Tuning a minibinder against an NADP oxidoreductase

The target is an NADP oxidoreductase coenzyme F420-dependent family protein from Alphaproteobacteria.

Target sequence: MRVGIIGATGWLGSALGKQLLDHGLVAPENMVLLNRSGPRSEYHGYHGAIWAHDANDLVAQVDIVVLSVRPYDWPSLNLQADGKMVLSFMAGALLR

Starting binder: MDIDFSKYLSKEEMEKIAEMSEEELEEKIEEINERNENGEISEKDAAALIALIIMAILKYAKRNGLISSEEADEYISAFLNQ

Computed backbone of the complex, before any changes:
Amino acid sequence: MRVGIIGATGWLGSALGKQLLDHGLVAPENMVLLNRSGPRSEYHGYHGAIWAHDANDLVAQVDIVVLSVRPYDWPSLNLQADGKMVLSFMAGALLR
Amino acid sequence: MDIDFSKYLSKEEMEKIAEMSEEELEEKIEEINERNENGEISEKDAAALIALIIMAILKYAKRNGLISSEEADEYISAFLNQ
């Protein structure tokens, strides 16, 4: 099971990512992460997570996409996730 | 930020979340998102959203064979007994 988090270093995305890793629901190598500031060497003390370069790169690698950014904070984000499960922390930003 | 579900959600609330269907989970997620659309989300609502999203992930993964039923039940049990 591969899970992608867009907004992985924001408050809610980071909290979710930590829960998934600490409880062993998703191994680091099955976690694909995206933030605006770019890749990090570790994520919550774990190594081996995959840092995507854009939203399409992330979606291509995962079964489930978690959207954890507000539209105002990332207006250029154009998520195309047909055939994937998409879950959102954003009420007005639920994408197709 | 570390979320301690036991601080914000009762065991009864966690058990209710675990009993929800995928459709019920998605509907509840949208409800909480809508009531927090224009404001800062409370820690209780943030904890609820994370719990609902984790449960939706598990039920979707179980239904689509991404994890076995045994793995799903183990994760749900661990989630409820934190």

All structures here, and every call on whether a change helps, hurts or maintains binding, are computed rather than measured.

1. The M1S+D2P variant is predicted to gain affinity. In the binder's N-terminal loop, serine gives up methionine's contact with target W11, and proline stays against target K18 without aspartate's salt bridge. Losing contacts doesn't explain a gain, though proline may stiffen the loop. This variant becomes the parent, the design that further changes build on and are compared with.

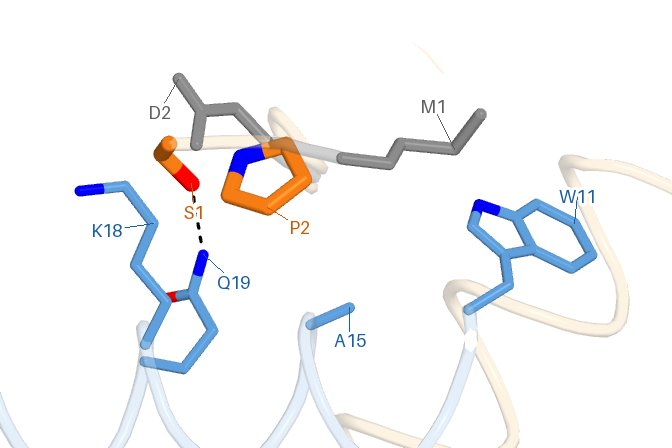
M1S+D2P near target W11, K18 and Q19, with old side chains gray, new ones orange and target residues blue. In every panel, a dashed line is a polar contact in that particular model; the discussion ignores those that don't recur across predictions.

2. The modelled interaction between the target and the S1M+N33A variant suffers badly. N33, in binder helix 2, hydrogen-bonds to the backbone of target S88 and M90, which alanine's methyl group cannot do. The restored methionine only grazes target K18 and D22. The missing bonds are a plausible cause, but neither change is tested alone.

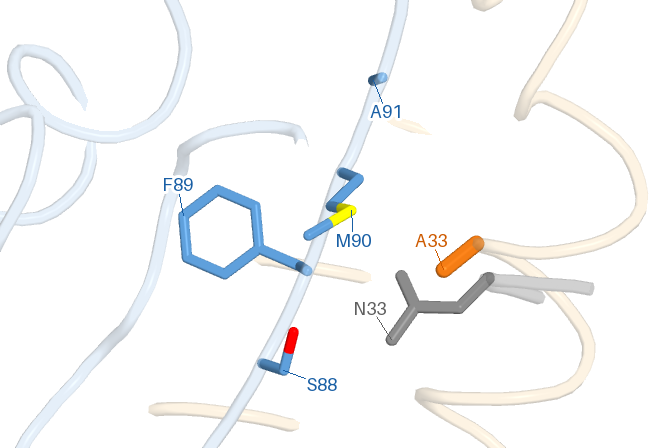
N33A beside target S88, F89, M90 and A91.

3. Checked in silico, E26D+E34R looks like a major downgrade. Both sit in helix 2, where position 26 only brushes target M85 (and L87, as aspartate) and position 34 has no stable partner either way. Binder Q82 loses a hydrogen bond to target H23, but the contacts hardly explain so large a drop.

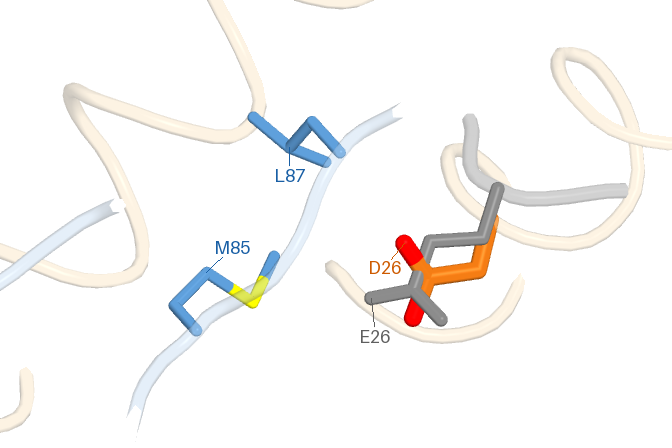
E26D near target M85 and L87.

4. The S1E+A46E variant is expected to lose affinity. A46, in helix 3, rests on target W11. Glutamate reaches target L12 too, but puts a charge beside two hydrophobic side chains, probably at a desolvation cost. E1 merely skims target K18, and binder F5, I50 and A61 each lose some packing.

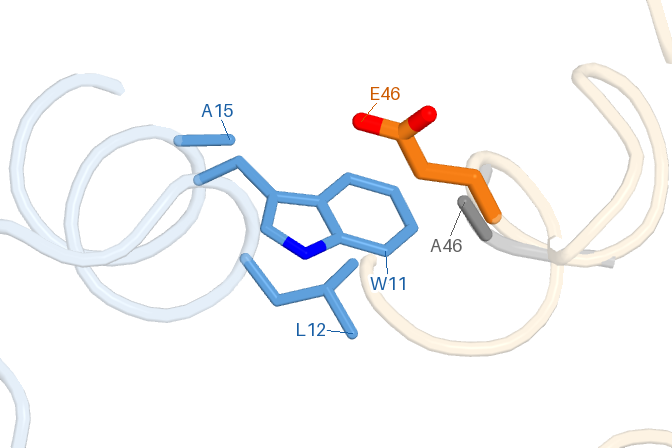
A46E next to target W11, L12 and A15.

5. With A46Q, the predicted interaction suffers. Glutamine trades alanine's contact with target W11 for one with L12, and binder Q82 loses its hydrogen bond to target H23. Since this lone change is neutral, charge is unlikely to be the whole problem at 46; size or polarity may matter too.

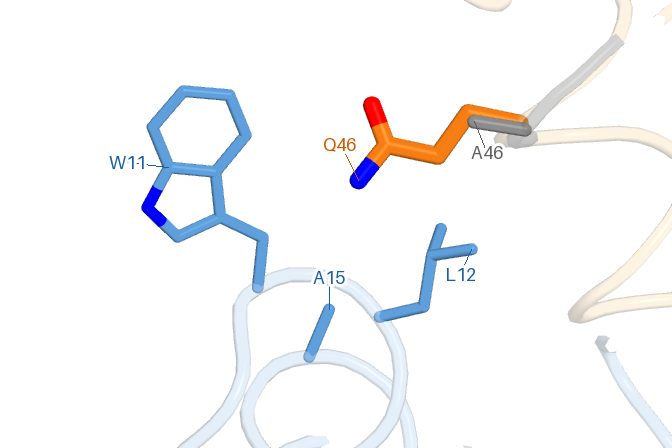
A46Q next to target W11, L12 and A15.

6. In silico, P2F+N33A comes out as a steep downgrade. Phenylalanine lies against target K18 just as proline does. A33 touches target M90 and A91 but gives up F89 and the backbone hydrogen bonds. Two large losses now share N33A, which strengthens the suspicion that those bonds matter.

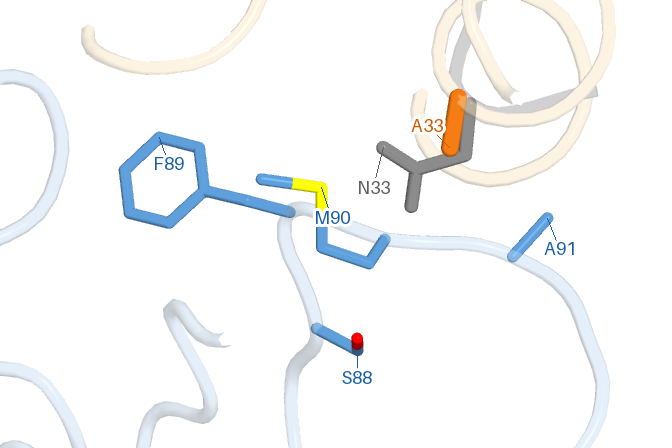
N33A alongside target residues S88 to A91.

7. The Y75K variant is predicted to bind more tightly. In helix 4, tyrosine leans on target L25 and hydrogen-bonds to the backbone of G24. Lysine keeps both interactions and adds a bond to the L25 backbone, presumably because its flexible chain can cover the leucine while its amino group finds the carbonyls. Binder I57 also shifts from target L87 to V3. Y75K joins the parent.

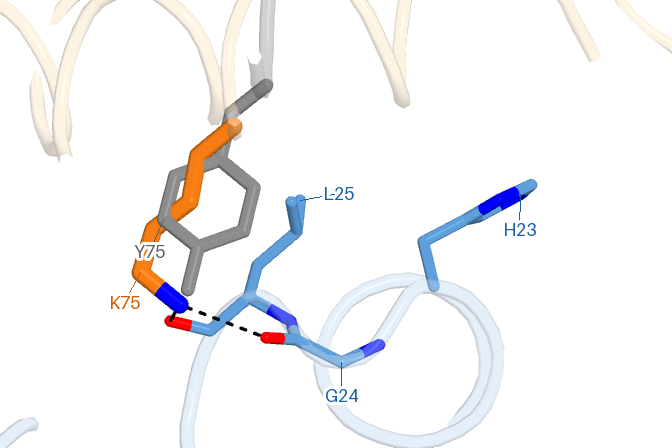
Y75K beside target H23, G24 and L25.

8. The computed interaction suffers heavily with I57Y+L66R. In the parent, I57 of helix 3 nestles among target M1, V3 and I64, while loop residue L66 lies against target M1 and D63. The variant cannot be placed reliably, so its contacts are unknown. Crowding by tyrosine and the loss of leucine's hydrophobic surface are both possible causes.

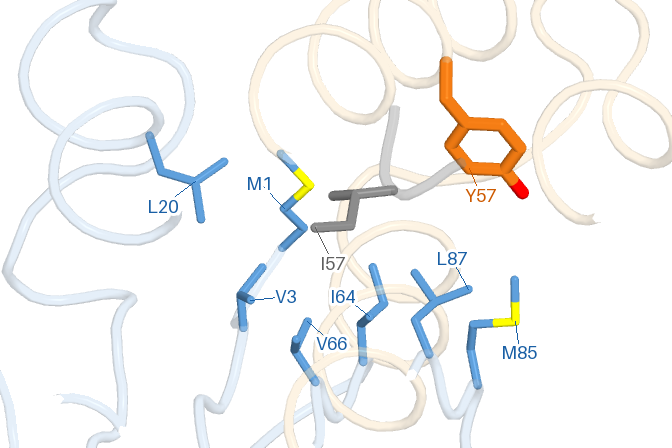
I57Y, laid onto the parent's pose, among target M1, V3, I64 and L87.

9. Modelled together, I53E+L58Q look like a big downgrade. Both are in helix 3. I53 sits against target L16 and F89, whereas glutamate leaves L16 and lies by L87 and F89, with no countercharge among those partners. Position 58 is marginal before and after, so a buried carboxylate is the likelier culprit.

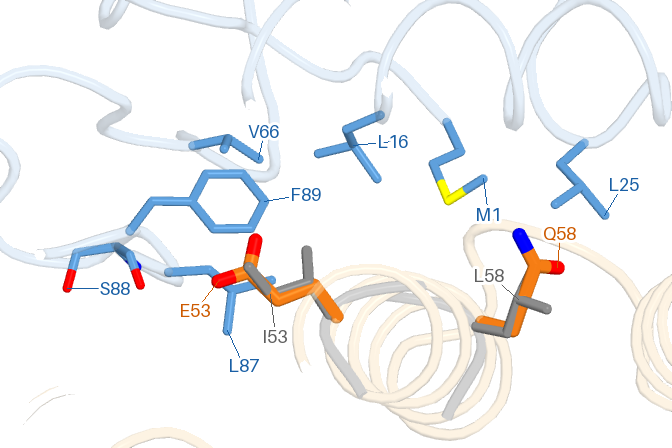
I53E+L58Q with target M1, L16, L25, L87 and F89.

10. The I53F+K75L variant is predicted to lose affinity. Phenylalanine keeps target L16 and F89 and adds V66, L87 and S88. Leucine still touches target L25 but cannot make lysine's bonds to the G24 and L25 backbone. Either those bonds outweigh the extra packing or the ring itself fits poorly.

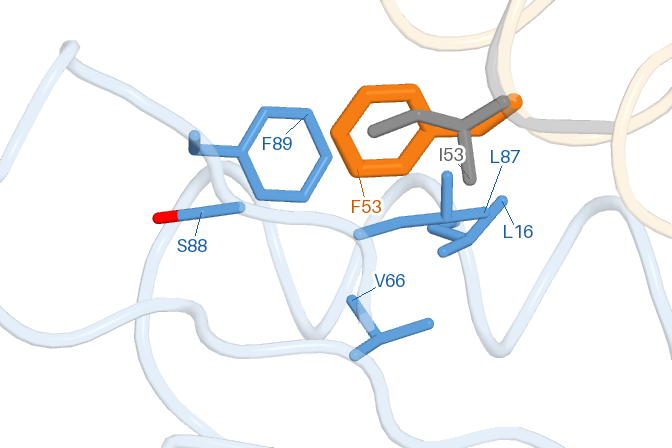
I53F among target L16, V66, L87, S88 and F89.

11. The modelled interaction with the I50F+Q82N variant suffers. In helix 3, F50 adds target L12 to isoleucine's A15, L16 and F89, while the C-terminal asparagine stays on target H23 without glutamine's hydrogen bond. Binder A46 also leaves target W11, and K75 loses its bond to target L25, so the ring may be nudging the binder out of position.

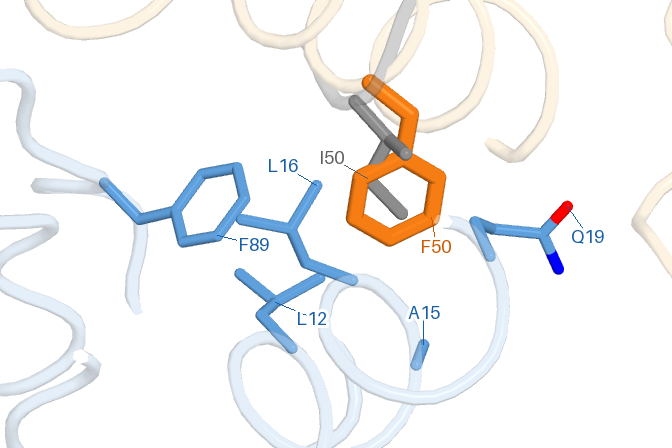
I50F among target L12, A15, L16 and F89.

12. Checked in silico, F5V+N33K looks like an upgrade. Valine keeps the N-terminal loop's contact with target Q19. In this parent N33 bonds only to the backbone of target S88, whereas lysine reaches both S88 and M90 and lies along F89. Binder I3, E43 and I53 also pick up target A15, W11 and V66, respectively. A long donor seems to suit this target loop, although valine may share the credit. Both changes enter the parent.

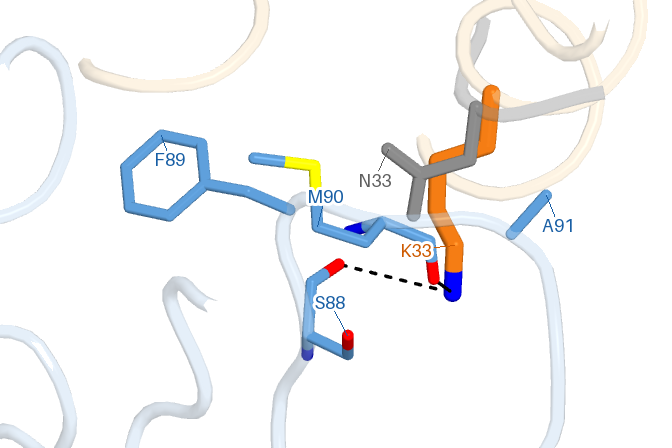
N33K beside target S88, F89, M90 and A91.

13. The A56E+F79P variant is expected to lose a great deal of affinity. In the parent, A56 of helix 3 touches target L87, and F79 of helix 4 covers target L25. No dependable binding mode emerges for the variant. A charge against leucine and a proline inside a helix could each be responsible.

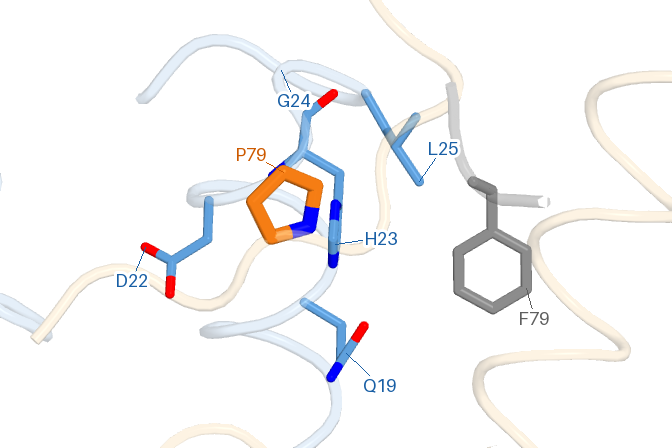
F79P, laid onto the parent's pose, near target Q19, H23 and L25.

14. The predicted interaction suffers with E43K+A46L. Both helix 3 positions contact target W11 in the parent. Lysine lets go, and leucine stays, but binder I3 comes off target W11 and A15. Every variant with a larger residue at 46 has now fared worse, which suggests that space beside the tryptophan is tight.

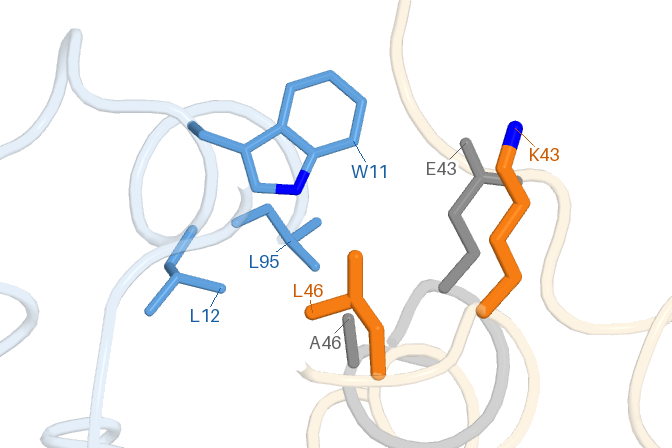
E43K+A46L with target W11, L12 and L95.

15. In silico, I53V+A56V looks like a wash, so the parent stays. V53 holds target L16 and F89 but no longer reaches V66, and V56 touches target L87 as alanine does. This face of helix 3 seems to accept modest size changes that keep it hydrophobic, though the two could also offset each other.

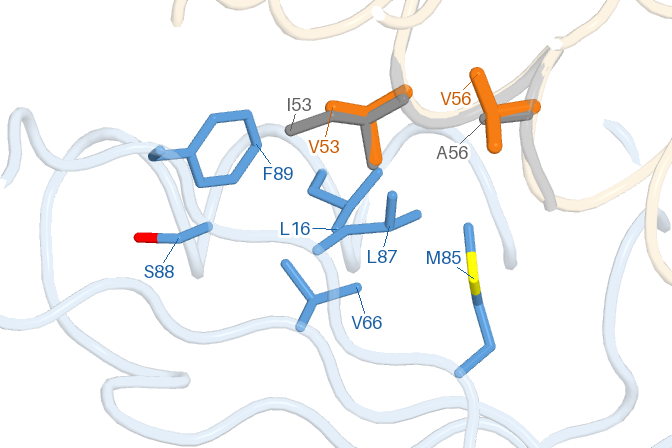
I53V+A56V against target L16, V66, L87 and F89.

16. The E37I+A61S variant is predicted to keep roughly the parent's affinity. Isoleucine, in the loop after helix 2, firms up a glancing contact with target A91. Serine in helix 3 remains against target M1, which gains a backbone hydrogen bond with binder L66. The added contacts bring no clear benefit, and neither change is kept.

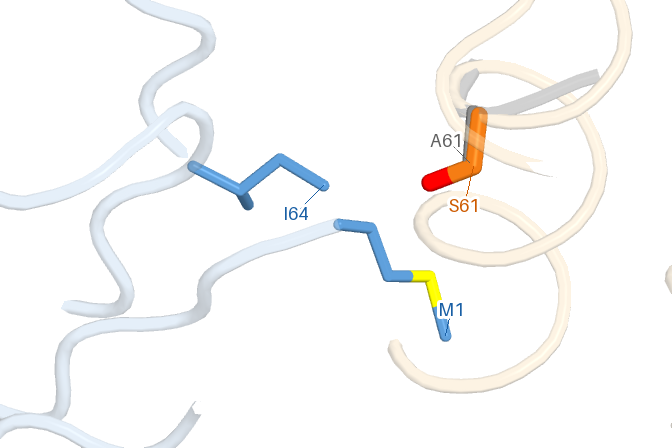
A61S beside target M1 and I64.

17. The computed interaction with the I50Y+F79T variant suffers severely. Tyrosine gains a hydrogen bond to target Q19 but loses F89, so position 50 no longer bridges the target's helix and loop. Threonine scarcely reaches target L25, and binder K33 loses its bond to target S88. The new polar contact apparently cannot repay these losses.

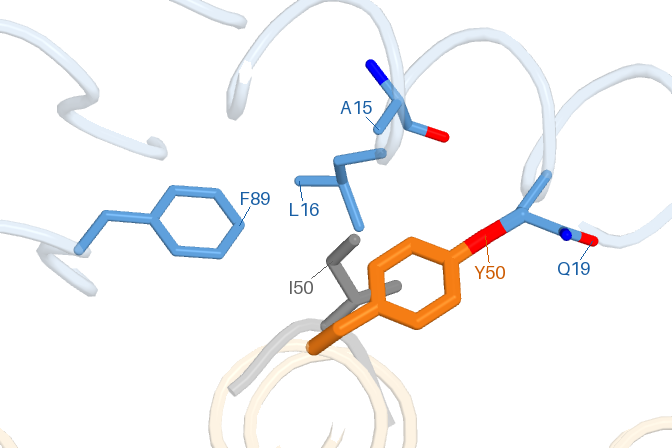
I50Y among target A15, L16, Q19 and F89.

18. Checked computationally, I54F+Q82H looks like a downgrade. I54, in helix 3, sits on target L16 and Q19; the ring leaves L16 and spreads over Q19, L20, H23 and L25. H82 stays against target H23. Binder I3, V5 and E43 lose contacts along the target helix, hinting that the extra bulk disturbs the fit.

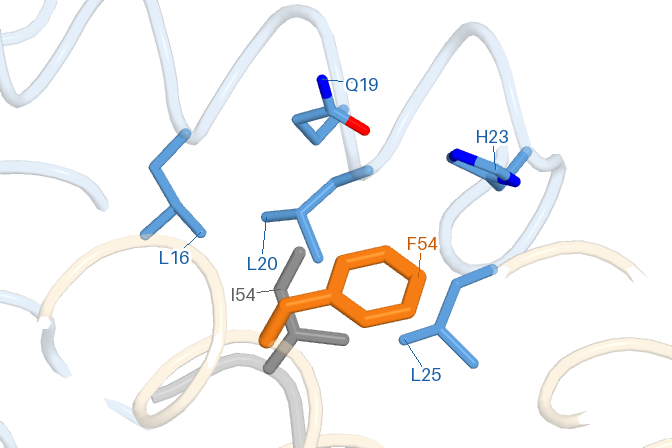
I54F among target L16, Q19, L20, H23 and L25.

19. The A56F variant is expected to bind about as well as the parent. Phenylalanine keeps target L87 and adds M85, while binder I53 slips off target V66. There appears to be room for a ring at 56 but no net reward, and the change is not kept.

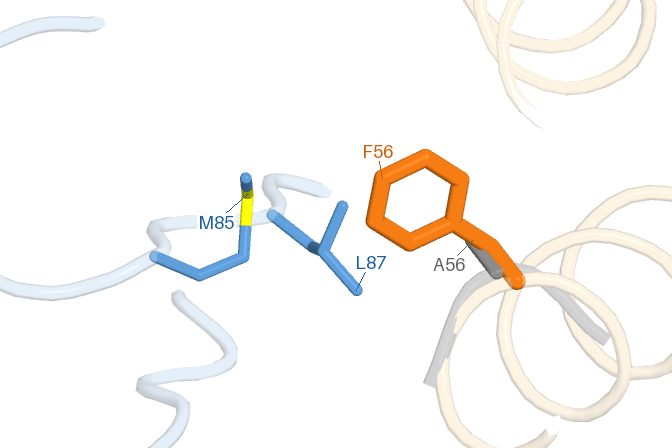
A56F beside target M85 and L87.

The best design is the parent from trial 12, carrying M1S+D2P+F5V+N33K+Y75K. It is predicted to bind far better than the starting design, with a confidently modelled interface.

Final binder: SPIDVSKYLSKEEMEKIAEMSEEELEEKIEEIKERNENGEISEKDAAALIALIIMAILKYAKRNGLISSEEADEKISAFLNQ

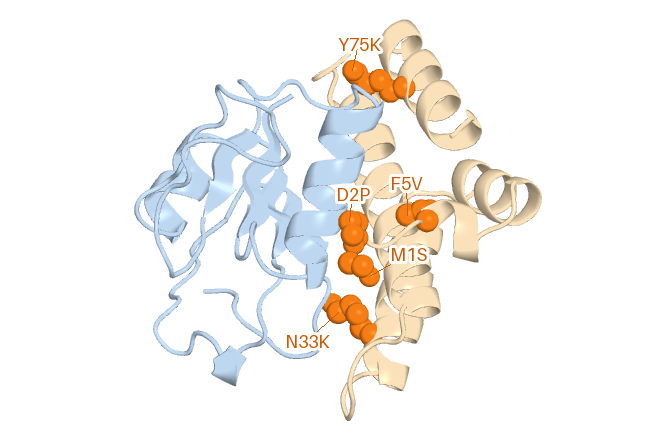
The final complex, with the target pale blue, the binder pale orange and side chains that differ from the start as orange spheres.

Against this target, the predictions favor a hydrophobic face on binder helix 3. Its L49, I50, I53 and I54 cover the patch formed by target A15, L16, Q19, V66 and F89, while A56, I57, Y60 and A61 meet target M1, V3, I64, M85 and L87. Branched aliphatic side chains look best at 50, 53, 54 and 57, as does alanine at 46 beside target W11. Position 56 accepts hydrophobic residues from alanine to phenylalanine.

Around that core, the predictions favor long hydrogen-bond donors facing the target's backbone: binder K33 at target S88 and M90, and binder K75 at target G24 and L25. Only Y75K shows its predicted benefit in isolation. The best design also retains hydrophobic cover from binder L66 on target M1 and from binder F79 on target L25.

The predictions disfavor alanine at 33, larger residues at 46, aromatic rings in place of the core isoleucines, charges at 53, 56 or 66, and proline or threonine at 79. E26D+E34R is also strongly disfavored, for no obvious reason. Most of these warnings come from paired changes, so the blame on any one residue is provisional.